Designing a nanobody against bacterial ribosomal protein uL29

The surface this nanobody covers on uL29, a protein of the bacterial large ribosomal subunit, is mostly helical. It mixes exposed valines and leucines with polar and charged side chains.

Target sequence: MRLDEIRAQDDADLEVVLQNSRRQLFEFRLKSATGENESPHHARQLRRTIARILTVLSERNQGIRGERPHVSE

Starting nanobody: QVQLQESGGGLVQAGGSLRLSCAVSGSTLSDYNMGWYRQAPGKQREFVASILEDGSTLYRDSVKGRFTISRDNAKNTVYLQMNSLKPEDTAVYYCNALNLGLDSPYGFKLYWGQGTQVTVSS

Modelled complex:
């Protein structure tokens, strides 16, 4: 899922995608443990999608609260 | 063009039951993770239940044991059986179809139905 596709979705839709991606990653790990031949590229794409969604949701929390002071680290 | 059409909503007394249906057209049901979501006035849309491509199911904790998601691939339809309904279950219920498109030439797909009203009176 490309970053521009993620940014086009609202928070409710992103939560849907996030939960689904986590479930699919779990099922991939299960299939790999049973010796079923799954593409490692698929698992990497799921992890990337999850990370990008979490990043976008974090950015939106900053925007919702207004400008975050750069000293808040 | 993929379309989702919900039906089966209505007014019911607390403790009653309803069965929602989501008919899929323009694509095959089993290509998607199918889900039910709901939204009450002034609230955010919330997860209710989903059935994944492999048939595994997931439920919101507050509906576990009362609601059952199922599918009929031959009829291209997903169902939500809602039992022991409570006033707090009152909402517009939406069906969705989701494919992440990670290894698919079609890419990301997310389709929503129009929603069906469920009203539970005390």
């Amino acid at each position: 899922m490309r970053l521009d596709e993620i940014r086009a979705q609202d928070d409710a839709d992103l939560e849907v995608v996030l939960q689904n991606s986590r479930r699919q990653l779990f099922e991939f790990r299960l299939k790999s443990a049973t010796g079923e031949n799954e593409s490692p590229h698929h698992a990497r794409q799921l992890r990337r999608t999850i990370a990008r969604i979490l990043t976008v949701l974090s950015e939106r929390n900053q925007g919702i609260r207004g400008e975050r002071p750069h000293v808040s680290e | 063009q993929v379309q989702l059409q919900e039906s089966g909503g209505g007014l019911v007394q607390a403790g009653g039951s309803l069965r929602l249906s989501c008919a899929v057209s323009g694509s095959t049901l089993s290509d998607y993770n199918m889900g039910w979501y709901r939204q009450a006035p002034g609230k955010q849309r919330e997860f209710v239940a989903s059935i994944l491509e492999d048939g595994s199911t997931l439920y919101r904790d507050s509906v576990k044991g009362r609601f059952t998601i199922s599918r009929d691939n031959a009829k291209n339809t997903v169902y939500l059986q809602m039992n022991s309904l409570k006033p707090e279950d009152t909402a517009v219920y939406y069906c969705n179809a989701l494919n992440l498109g990670l290894d698919s030439p079609y890419g990301f797909k997310l389709y929503w139905g129009q929603g069906t009203q469920v009203t539970v009176s005390s």

Numbering runs sequentially along each chain, without an antibody scheme, and residues belong to the binder unless assigned to the target. Initially, CDR1 meets target Asn20, CDR2 lies by target Arg23 and Glu27, and the framework touches target Asp13 and Val16. CDR3 covers patches around target Val17 and His42.

All structures here are computed, and every verdict on binding reflects a prediction of interface quality rather than a measurement. Each mutant is made from and compared with the reference, the best design so far, and its substitutions are carried forward only if it outperforms that design.

1. What does L102N do in CDR3, where Leu102 rests against target His42, Gln45 and Leu46? The mutant is a poorer predicted binder. It has no reliable placement on the target, which suggests that a small polar amide cannot replace leucine's nonpolar packing.

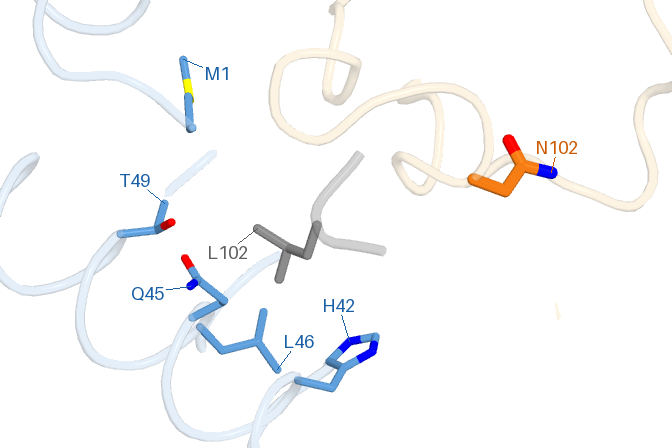
L102N is overlaid near target His42, Gln45 and Leu46, with the old side chain gray, the new one orange and target residues blue. Throughout, dashed lines are the polar contacts of just the one model drawn; some don't hold up in repeat predictions, and the text doesn't count them.

2. Tyr106 in CDR3 makes no consistent target contact, so what follows when Y106F removes its hydroxyl? The modelled interface improves, and this mutant becomes the reference. Phe106 also lacks a steady partner, so any effect is probably indirect. Asp54 gains a salt bridge to target Lys31 and Leu58 meets target Arg23, while Leu100 loses its packing with target Val17 and Ser21.

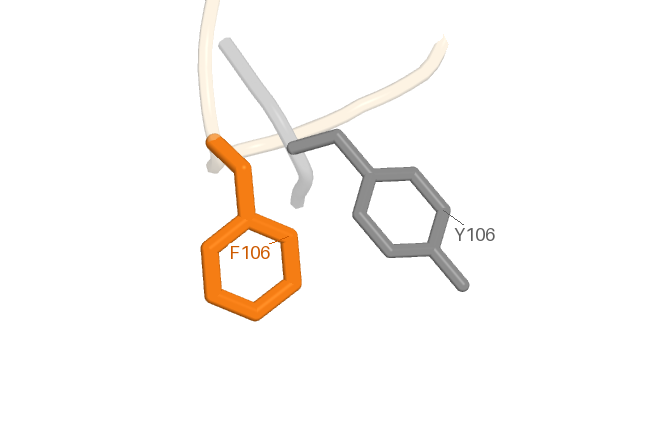
Y106F is shown with no target residue near enough to draw.

3. How do L98Q, F108R and L110R fare in CDR3, where Leu98 touches target Val17 and Asn20, Phe108 covers target Met1, Gln9 and Val17, and Leu110 meets target Asp13? The modelled interaction gets much weaker. No dependable binding mode emerges, plausibly because three hydrophobic contact residues turn polar or charged at once.

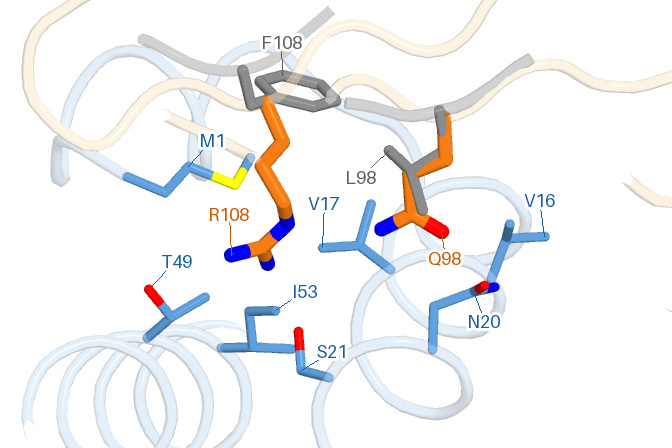
F108R and L98Q are overlaid near target Met1, Val17 and Asn20.

4. What happens when L98V alone shortens the side chain lying against target Val17 and Asn20? The substitution is expected to hurt. The binder's position becomes uncertain, perhaps because valine, though hydrophobic, lacks leucine's reach.

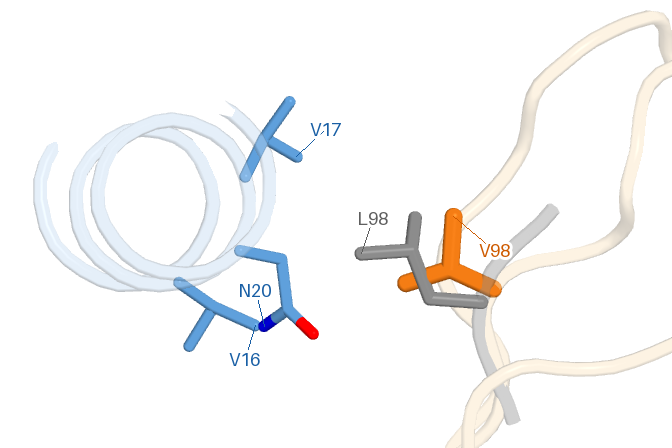
L98V is overlaid beside target Val16, Val17 and Asn20.

5. In CDR2, Leu52 leans on target Arg23 and Ser56 grazes target Arg23 and Glu27, while CDR3's Asp103 hydrogen-bonds to target His41 and His42. What comes of L52F, S56A and D103N? The mutant underperforms in silico. Phe52 touches target Arg23 and Gln24, Ala56 has no lasting contact, and Asn103 keeps only the bond to target His42. Reduced contact with the histidines may contribute, but no substitution is isolated.

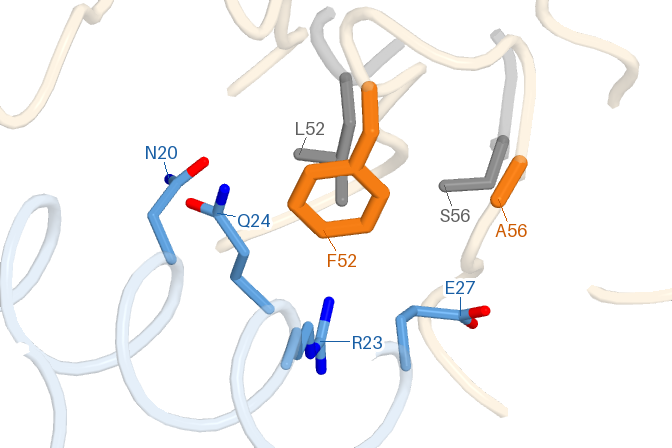
L52F and S56A appear with target Arg23, Gln24 and Glu27.

6. What is the effect of P105L, F108Y and L110H in CDR3, where Pro105 has no regular partner, Phe108 meets target Met1, Gln9 and Val17, and Leu110 touches target Asp13? The modelled interface deteriorates sharply. The binder cannot be placed reliably. Added polarity at two packing positions could be responsible, as could losing proline's rigidity.

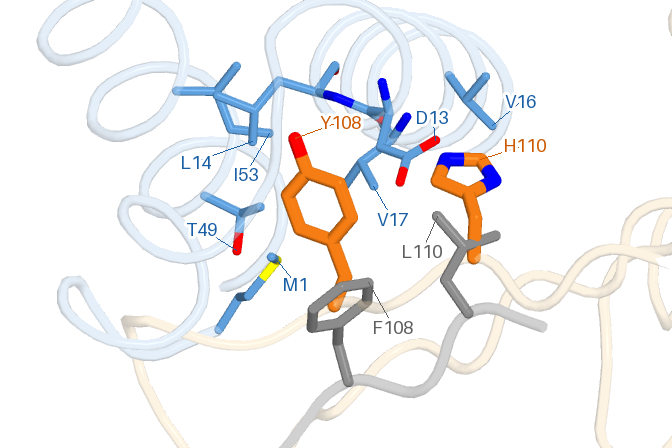
F108Y and L110H are overlaid near target Met1, Asp13 and Val17.

7. How does L52R fare, given that Leu52 lies against target Arg23? This mutant is a far poorer predicted binder. Its contacts are uncertain, though repulsion between the two arginines is a plausible cause in this sequence background.

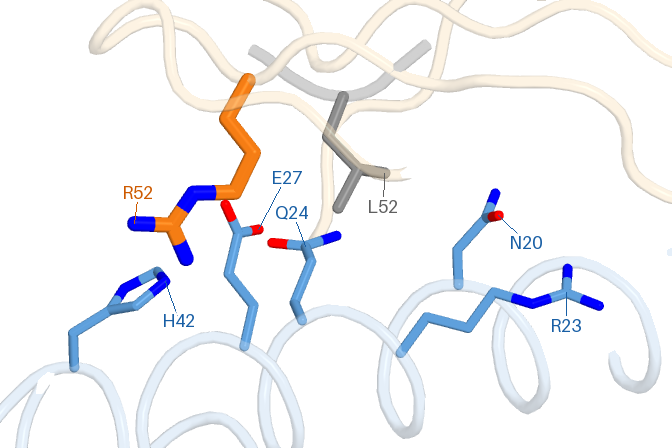
L52R appears with target Arg23, Gln24 and Glu27.

8. Leu110 touches target Asp13, so what does L110R do alone? It is expected to hurt badly. No convincing complex forms, despite the opposite charges. Leucine probably supplies a nonpolar fit that a long, charged side chain cannot reproduce.

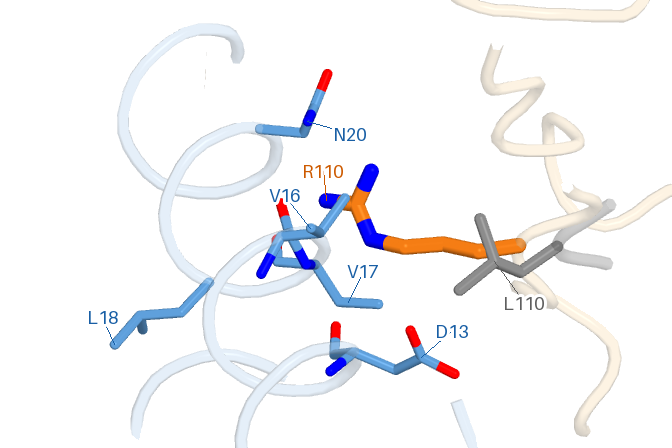
L110R is overlaid beside target Asp13, Val16 and Val17.

9. Within CDR3, Leu100 skims target Val17, Asn20, Ser21, Gln24 and Leu46, Asp103 bonds to target His41 and His42, and Pro105 lacks a steady contact. What do L100H, D103Q and P105A bring? The modelled interaction gets weaker. His100 hydrogen-bonds to target Ser21 and Gln24 and touches target Asn20 and Leu46, but Gln103 only brushes the histidines, and Ala105 remains unengaged. Asp54 also trades target Glu27 for target Glu38 as a like-charged neighbour. The bonds lost at position 103 may outweigh those gained.

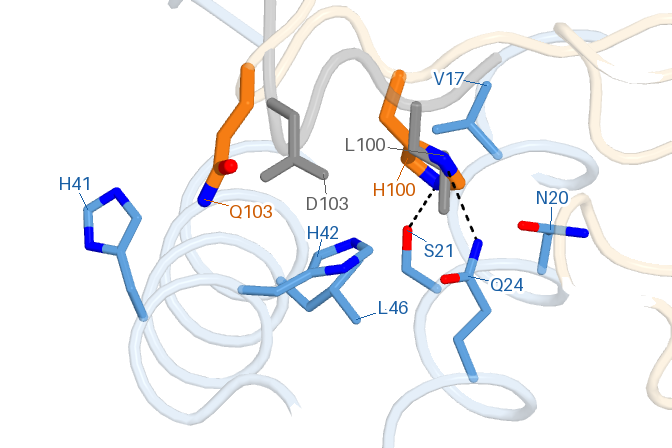
L100H and D103Q appear with target Ser21, Gln24, His41 and His42.

10. What if L98R replaces the leucine against target Val17 and Asn20? The mutant underperforms in silico. It finds no well-defined orientation. Together with the valine result, this suggests that both size and nonpolar character matter here.

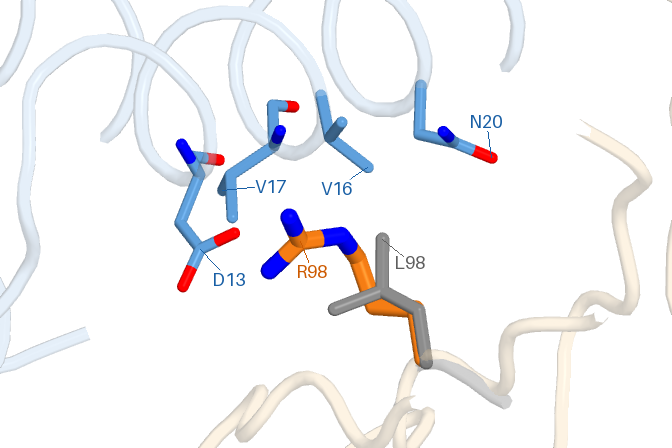
L98R is overlaid near target Asp13, Val16, Val17 and Asn20.

11. Asn33 in CDR1 lightly touches target Asn20 and Gln24, Leu52 meets target Arg23, and CDR3's Ser104 has no stable contact. How do N33D, L52R and S104P fare together? The modelled interface improves greatly, making this the new reference. Asp33 hydrogen-bonds to target Asn20. Arg52 packs against target Arg23 despite their like charges, hydrogen-bonds to target Gln24 and forms a salt bridge with target Glu27. Ser56 now bonds to target Arg23, and Asp54 no longer sits close to target Glu27. Since L52R alone was strongly disfavored, context matters: Asp33 may offset the positive charge, or Pro104, itself without steady contact, may stiffen CDR3.

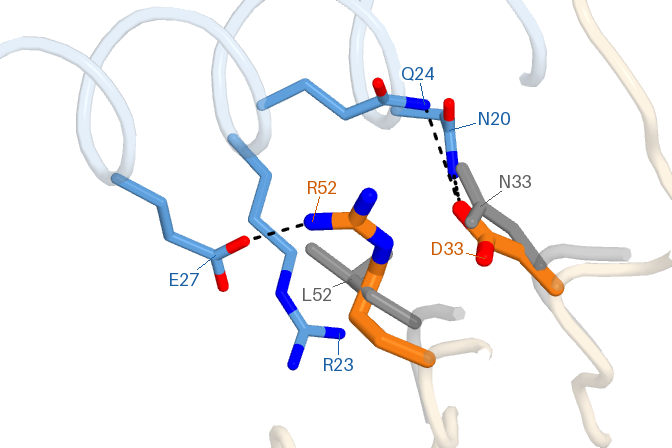
L52R and N33D appear with target Asn20, Arg23, Gln24 and Glu27.

12. In CDR3, Asn96 grazes target Val16, Leu102 covers target His42, Gln45 and Leu46, and Phe108 meets target Met1, Gln9 and Val17, with a backbone hydrogen bond to target Glu5. What follows from N96G, L102F and F108Y? The result is a much poorer predicted binder. With no trustworthy placement to inspect, added flexibility, bulk and polarity all remain possible causes.

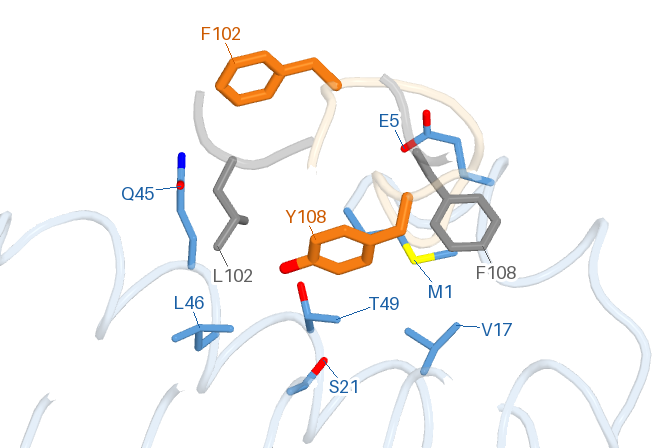
F108Y and L102F are overlaid near target Met1, Val17, Gln45 and Leu46.

13. What does S50Q do in CDR2, where Ser50 hydrogen-bonds to target Arg23? The modelled interaction gets stronger, and the mutant takes over as reference. Gln50 bonds to target Asn20 in place of Asp33. Leu100 gains packing with target Asn20 and Gln24, as does Asp103 with target His42, while Arg52 loses its packing with target Arg23 and its bond to target Gln24. Glutamine's longer reach may let the loops settle more snugly.

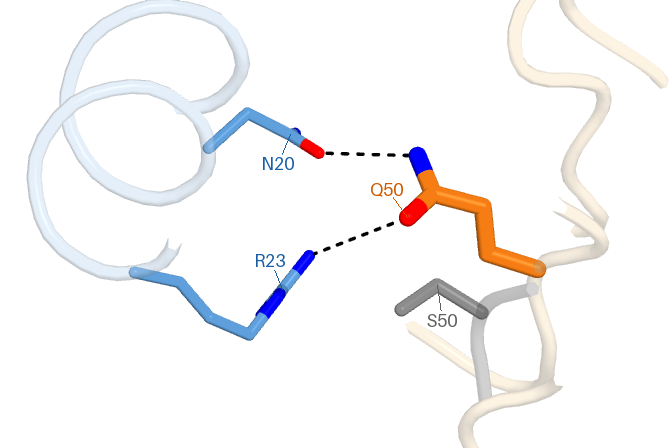
S50Q appears with target Asn20 and Arg23.

14. Asp33 now bonds to target Gln24, CDR3's Gly101 brushes target Gln45, and Leu102 rests on target His42, Gln45 and Leu46. What comes of D33F, G101T and L102Y? Together they are expected to hurt greatly. Phe33 touches target Gln24 without bonding, and Thr101 has no steady partner. Tyr102 keeps target His42 and makes a backbone hydrogen bond with target His41, but loses the other packing, while Asp103 releases target His42. The larger side chains probably fit these sites poorly.

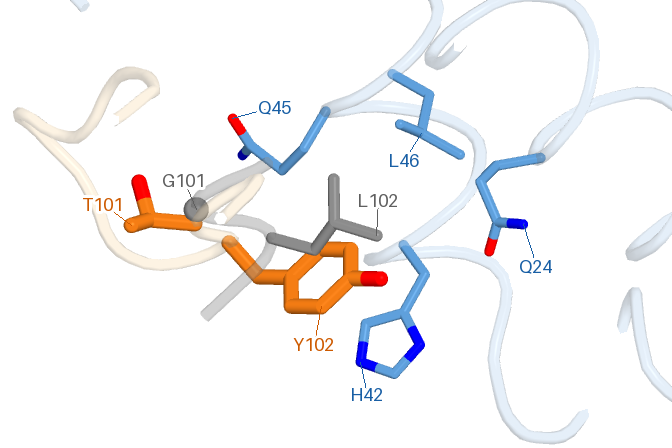
L102Y and G101T appear with target His42, Gln45 and Leu46.

15. Gln50 bonds to target Asn20, Leu98 lies against that same residue, and Arg52 touches target Gln24 and pairs with target Glu27. How do Q50R, R52I and L98I fare? The modelled interface deteriorates severely. The binder adopts a different pose, with Arg50 bonding to target Thr55, Ile52 on target Arg47 and Ile98 on target Leu54. Losing both polar anchors may explain the move.

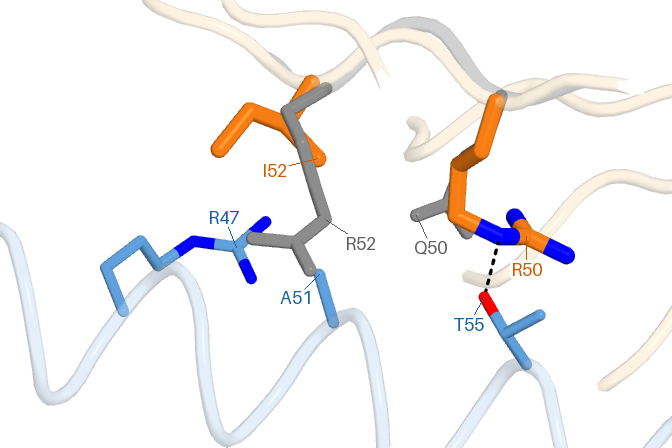
R52I and Q50R are overlaid near target Arg47, Ala51 and Thr55.

16. What does R52Y do alone, given that Arg52 sits near target Arg23, touches target Gln24 and pairs with target Glu27? The mutant underperforms in silico by a wide margin. Tyr52 rests on target Arg23 without the salt bridge, and CDR3 loses packing with target Gln24, His42 and Gln45. In this background, the charge pair appears to help seat the whole binder.

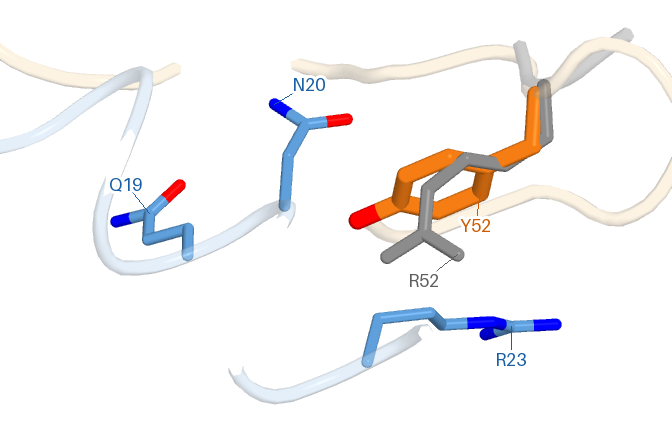
R52Y is overlaid near target Gln19, Asn20 and Arg23.

The best design is mutant 13, carrying N33D, S50Q, L52R, S104P and Y106F. It is a far better predicted binder than the starting nanobody, and its interface is modelled with confidence.

Final sequence: QVQLQESGGGLVQAGGSLRLSCAVSGSTLSDYDMGWYRQAPGKQREFVAQIREDGSTLYRDSVKGRFTISRDNAKNTVYLQMNSLKPEDTAVYYCNALNLGLDPPFGFKLYWGQGTQVTVSS

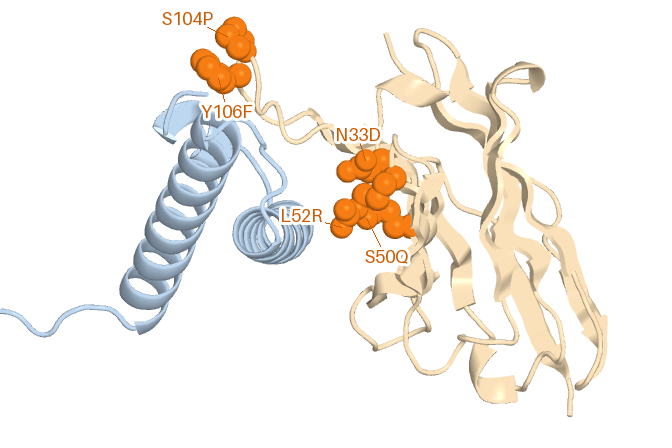
The final complex shows the target in pale blue and the binder in pale orange, with side chains that differ from the start as orange spheres.

The predictions favor well-fitted nonpolar side chains in CDR3: Leu98 against target Asn20, Leu102 against target His42, Gln45 and Leu46, and Leu110 against target Asp13 and Val16. Single substitutions support all three leucines. Phe108 covers target Met1, Gln9 and Val17, although it is never changed alone. Phenylalanine is preferred to tyrosine at position 106, where it ends up touching target Gln45.

Around this packing, the predictions favor polar partners: Gln50 for target Asn20, Asp33 for target Gln24, and Asp103 for target His41 and His42, with both aspartates supported only by combined substitutions. Arg52 pairs with target Glu27, but is favored only in designs that also carry Asp33 and Pro104. The results argue against putting polar or charged groups at the three leucines, shortening Leu98, or removing the established Arg52 salt bridge, and more tentatively against aromatic bulk at position 102.